Mutating a nanobody against a plant glutaredoxin domain

The target is a glutaredoxin domain-containing protein from Embryophyta: MEDSLGEEQRMAQAMQEIEKLVQENAVVVFSQSRCCMCHVVKRLFCNLGVGPTVHELDERKEGVDMEKALLRLNNTVVLPTVFVGGKLVGGVDAVMAAHVSGNLVPRLKEAGALWL

The starting nanobody, numbered sequentially along its chain, is: ELQLVESGGGLVQAGGSLTVSCAASGFTFGITQMGWSRQAPGKERELVAMIDKYGQTNYADTVEGRFTISRDNAKNTLYLQMNSLKPEDTAMYYCVANVRDPWGGPGKGTHYWGQGTQVTVSG

All structures and binding outcomes here are predictions from computed complexes, not measurements.

What does N to H at position 58, in the nanobody's CDR2, do? Predicted binding is essentially unchanged, so the starting design remains the current lead. Histidine rests against the target's K42, as asparagine does, and also reaches P52, hydrogen-bonding to its backbone. The added contact brings no evident advantage.

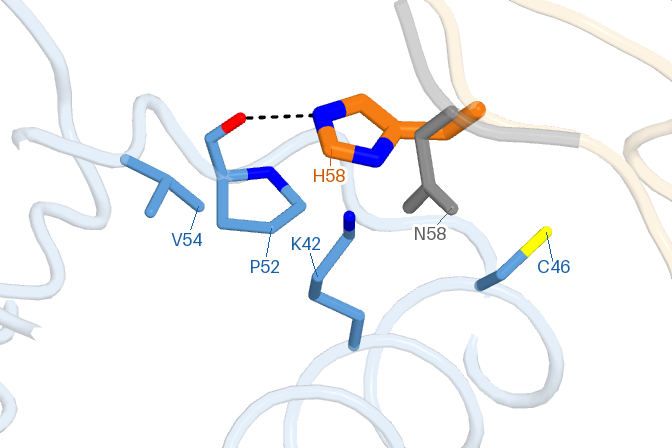
N to H at position 58, with the old side chain gray, the new one orange and the target's K42, C46, P52 and V54 blue. Throughout, dashed lines are the polar contacts of just the one model drawn; some don't hold up in repeat predictions, and the text doesn't count them.

How does a candidate fare with G to E at position 35 in CDR1, Y to H at 59 in CDR2 and K to Y at 108 in CDR3? It is far less likely to bind, by the model, and is dropped. In the current lead, G35 and Y59 only graze the target, while K108 hydrogen-bonds to the backbone of the target's E110 and lies against A111. The candidate cannot be placed reliably, so its contacts are unknown.

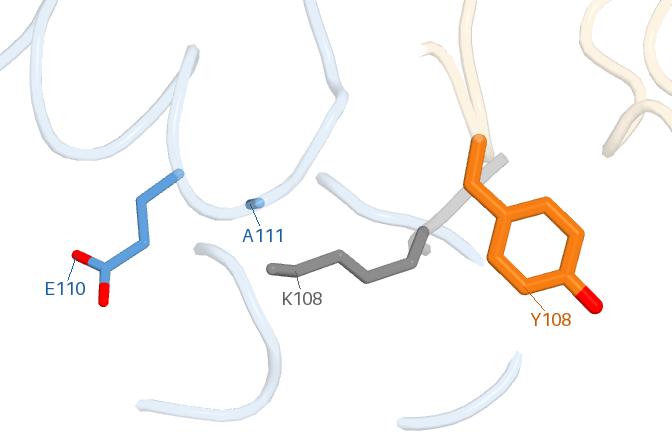
K to Y at position 108, overlaid on the earlier pose beside the target's E110 and A111.

What about M to K at position 50, in CDR2? This mutation is expected to reduce affinity sharply and is not kept. Methionine nestles against the target's G51 and W115, whereas the lysine version yields no dependable complex. A charge is probably costly to bury against this largely nonpolar patch.

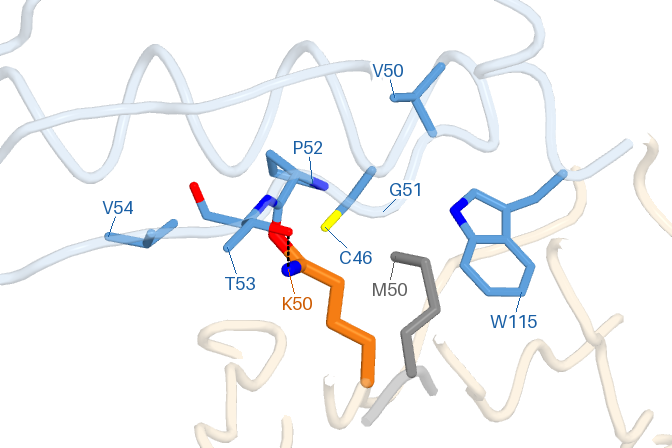
M to K at position 50, with target residues including V50, G51 and W115.

What happens when CDR3 takes G to R at position 105, K to R at 108 and H to N at 111? Predicted binding is stronger, and this candidate becomes the current lead. Where glycine has no lasting contact, R105 forms a salt bridge with the target's acidic E110. R108 preserves lysine's contacts. N111 keeps the hydrogen bond to the target's L114 backbone and trades packing against W115 for a hydrogen bond to it. The new polar pairings may help, but no mutation can be credited separately.

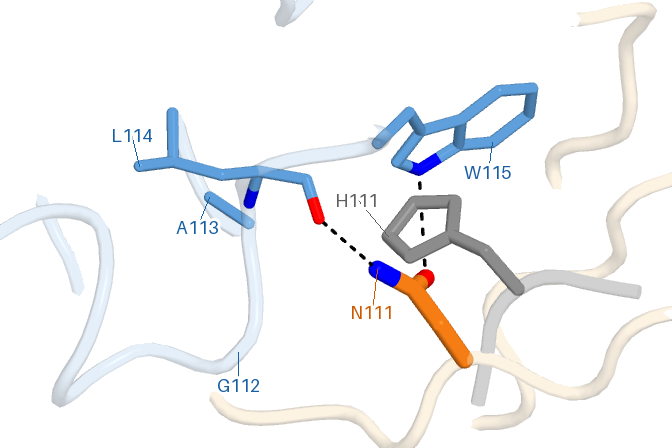
H to N at position 111, beside the target's G112, A113, L114 and W115.

What comes of Q to E at position 56 and N to F at 58 in CDR2, with P to R at 102 in CDR3? They are predicted to impair binding severely, so the current lead stands. There, Q56 hydrogen-bonds to the target's V54 backbone, N58 meets the target's C46 and G51, and P102 has no regular partner. Without a trustworthy structure for the candidate, the cause stays open.

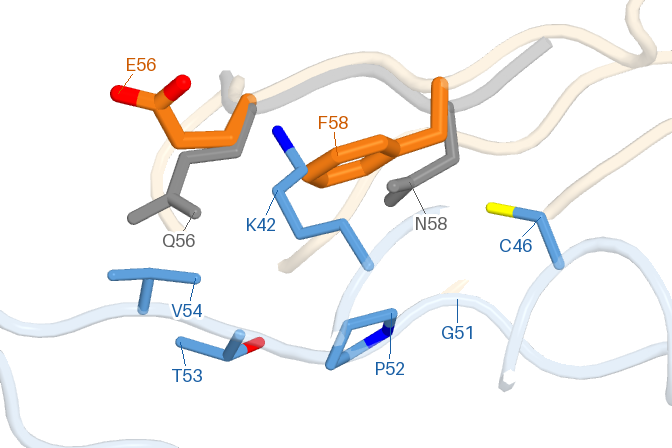
Q to E at position 56 and N to F at 58, overlaid on the earlier pose near the target's C46, G51 and V54.

And Q to V at position 33 in CDR1, Y to S at 54 in CDR2 and R to W at 108 in CDR3? Predicted binding is weaker, and the set is left behind. V33 and W108 pack against the target but give up hydrogen bonds to its G51 and E110 backbones, respectively. The short serine loses tyrosine's hydrogen bond to the target's E24 and its packing against T53 and H55. The nanobody also shifts, and its K53 loses a salt bridge to that same E24. The new contacts apparently fail to compensate.

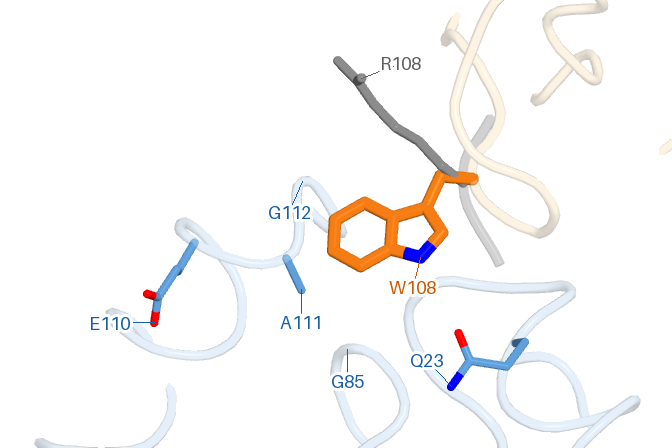
R to W at position 108 near the target's G85, E110 and A111, with the old binder overlaid on the new pose.

How do M to Q at position 34 in CDR1, G to P at 107 and N to H at 111 in CDR3 affect things? They are expected to reduce affinity and are not adopted. Position 34 only brushes the target's W115 either way, and proline loses glycine's glancing contacts. H111 packs against the target's A113 and W115 but lacks the hydrogen bond to L114. Proline may also restrict the loop's shape, though its effect is not isolated.

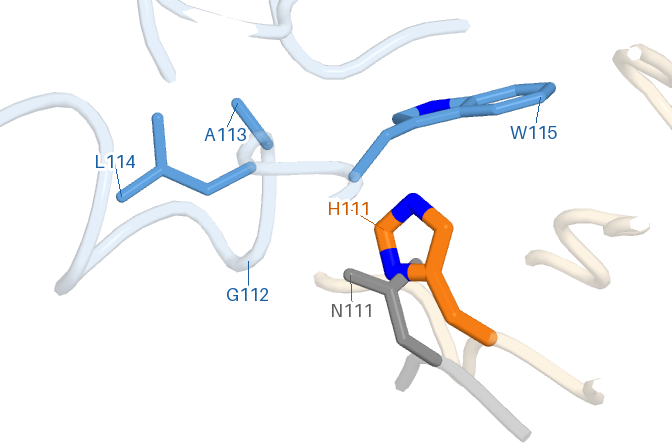
N to H at position 111, with the target's G112, A113, L114 and W115.

What does G to F at position 109, in CDR3, bring? It is predicted to strengthen binding and joins the current lead. The main-chain hydrogen bond with the target's A111 survives, and the new ring lies against the target's E24, N25 and A26. Covering surface that glycine cannot reach seems to outweigh some packing lost elsewhere.

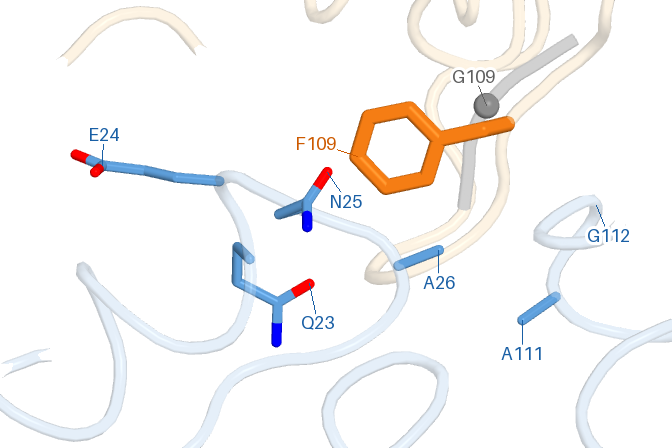
G to F at position 109, near the target's E24, N25, A26 and A111.

What follows from Y to N at position 54 in CDR2, with N to S at 98 and R to L at 100 in CDR3? The candidate is less likely to bind, by the model, and is set aside. N54 loses the hydrogen bond to the target's E24, and leucine's nonpolar side chain cannot replace arginine's bond to the target's Q23 backbone. S98 hydrogen-bonds to the target's W115 instead of G112. Any of these changes could contribute.

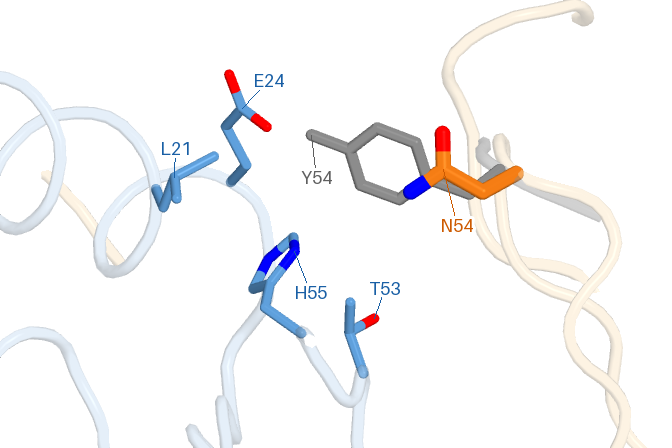
Y to N at position 54, with the target's L21, E24, T53 and H55.

How does N to F at position 58 fare as a single mutation? It is predicted to weaken binding, leaving the current lead unchanged. Asparagine sits against the target's C46 and G51, while the ring meets K42 and P52 instead. In this setting, that appears to be a poor exchange.

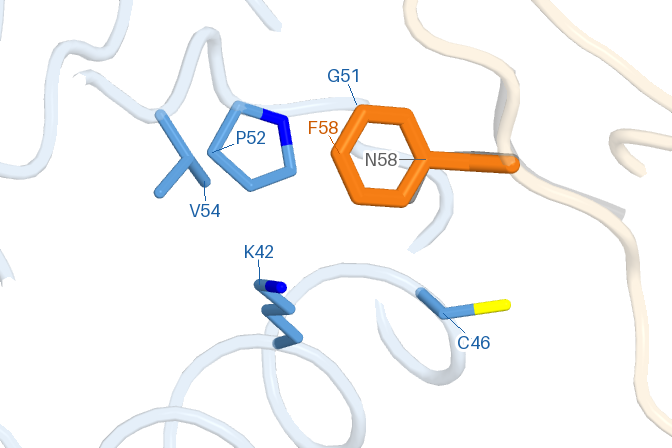
N to F at position 58, beside the target's K42, C46, G51 and P52.

What about V to F at position 96, at the base of CDR3? Predicted binding is weaker, so valine stays. Both side chains press against the target's W115, and the contacts do not explain the difference. The larger ring may simply fit less comfortably.

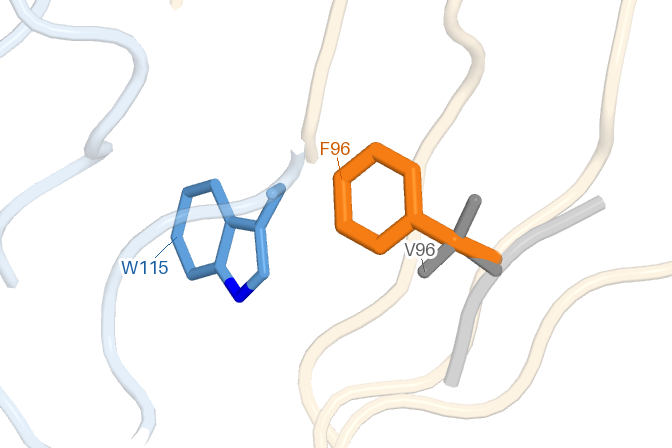
V to F at position 96, next to the target's W115.

What is the effect of Y to H at position 54, V to D at 96 and N to E at 111? Together they are expected to reduce affinity greatly and are discarded. The replaced residues engage the target's E24, W115 and L114, respectively, but no credible arrangement emerges for the candidate. Putting a charged aspartate against the target's tryptophan is one plausible penalty.

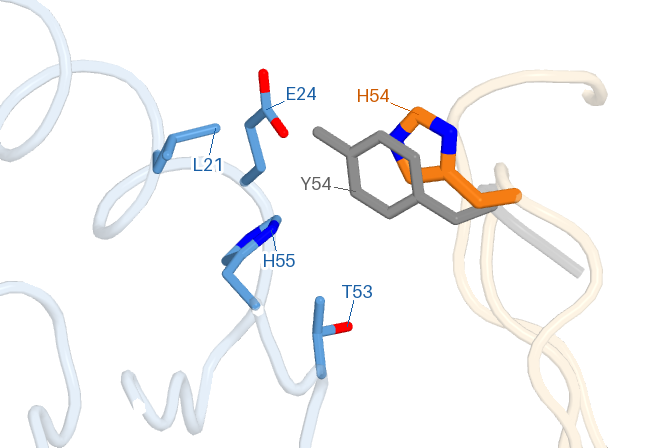
Y to H at position 54, overlaid on the earlier pose near the target's E24, T53 and H55.

What if CDR3 carries R to H at position 100, G to H at 107 and N to K at 111? Predicted binding is much weaker, and the current lead holds. Positions 100 and 107 lose their hydrogen bonds to the target's Q23, with H107 bonding instead to the backbone of the target's K109 and E110. K111 adds contacts, but the nanobody's N98 and F109 lose their bonds to the target's backbone, suggesting a less favorable seating of the loop.

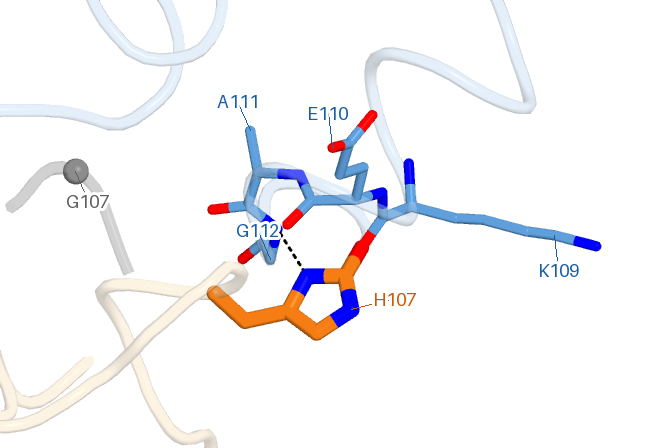
G to H at position 107 near the target's K109 and E110, with the old binder overlaid on the new pose.

How about M to F at position 50 and D to I at 52 in CDR2, plus V to P at 96? They are predicted to impair binding greatly and go no further. F50 and P96 still touch the target's W115, but isoleucine can only pack against the target's T53, where aspartate makes a hydrogen bond. The nanobody's Y54 also loses its bond to the target's E24. These losses, or backbone strain from proline, may be responsible.

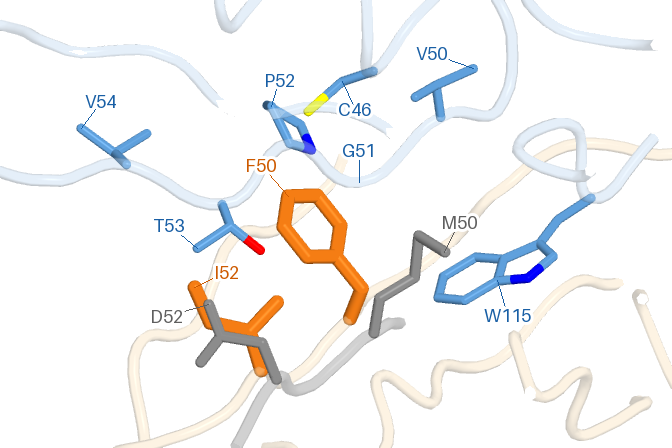
M to F at position 50 and D to I at 52, near the target's G51, T53 and W115.

What do T to R at position 57 in CDR2, N to Q at 98 and N to D at 111 produce? This candidate is far less likely to bind, by the model, and is not retained. Position 57 only skims the target's K42 before and after. Q98 and D111 lose the hydrogen bonds to the target's G112 and L114 backbones. Aspartate's side chain cannot donate a hydrogen bond as asparagine's can, which may be part of the reason.

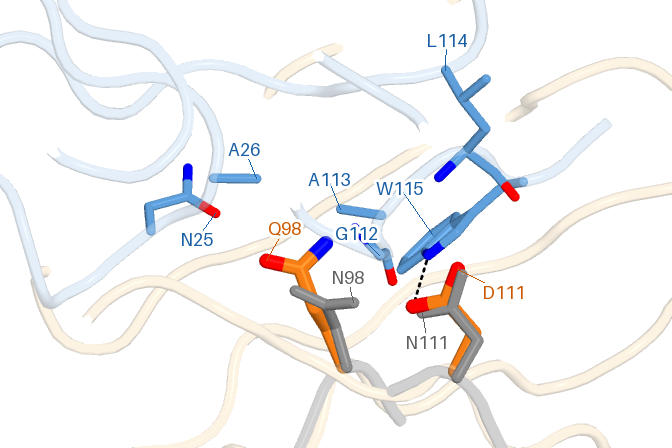
N to Q at position 98 and N to D at 111, near the target's G112, L114 and W115.

What happens with M to Q at position 34, N to F at 58 and N to Q at 98? The combination is expected to enhance affinity and becomes the current lead. F58 keeps asparagine's contacts with the target's C46 and G51 while also reaching K42 and P52. Q98 retains the hydrogen bond to the target's G112 backbone, though not the packing against W115, and Q34 remains marginal to the interface. Since F58 alone is predicted to weaken binding, its companions evidently matter, perhaps by adjusting how the nanobody sits.

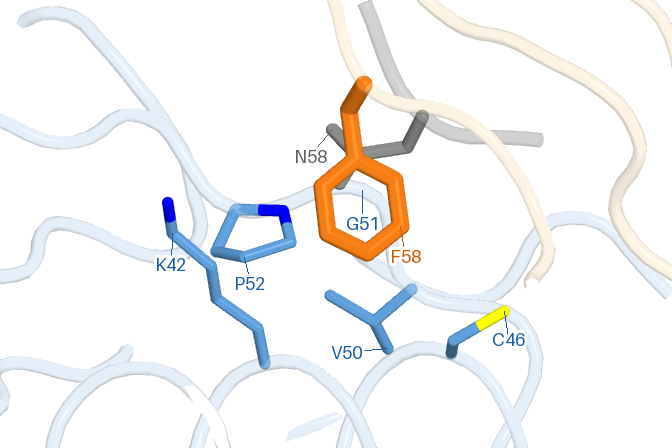
N to F at position 58, with the target's K42, C46, V50, G51 and P52.

Which design comes out best overall? This last candidate does, with a confidently modelled interface and far stronger predicted binding than the start. It carries Q34, F58, Q98, R105, R108, F109 and N111: ELQLVESGGGLVQAGGSLTVSCAASGFTFGITQQGWSRQAPGKERELVAMIDKYGQTFYADTVEGRFTISRDNAKNTLYLQMNSLKPEDTAMYYCVAQVRDPWGRPGRFTNYWGQGTQVTVSG

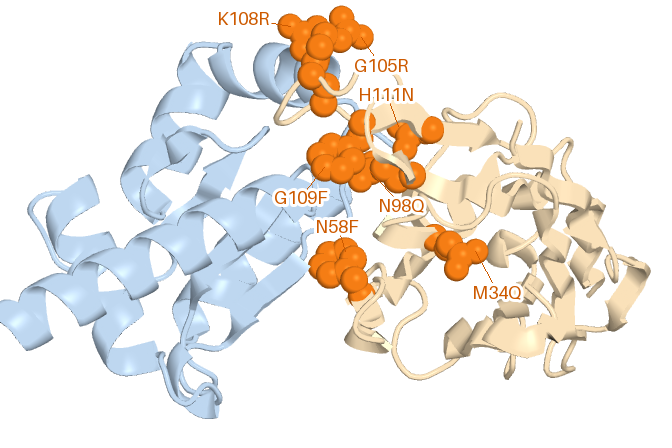
The final complex, with the target pale blue, the binder pale orange and side chains that differ from the start as orange spheres.

What does this target want from a binder? The predictions favor nonpolar side chains around its W115, supplied by the nanobody's L47, M50, V96 and W113. They favor an aromatic ring at binder position 109 against the target's E24 to A26, and one at 58 over the target's K42, C46, G51 and P52 when Q34 and Q98 accompany it.

Around that packing, the favored design pairs its Y54 with the target's E24 and its R108 with the target's E110. Its Q56, Q98, R100 and N111 offer hydrogen bonds to the target's backbone. The predictions argue directly against lysine at 50 and phenylalanine at 96 and, less certainly, against acidic residues at 96 or 111 and replacing Y54 or R100. They also favor judging mutations in context, since one that lowers predicted binding alone can belong to a set that raises it.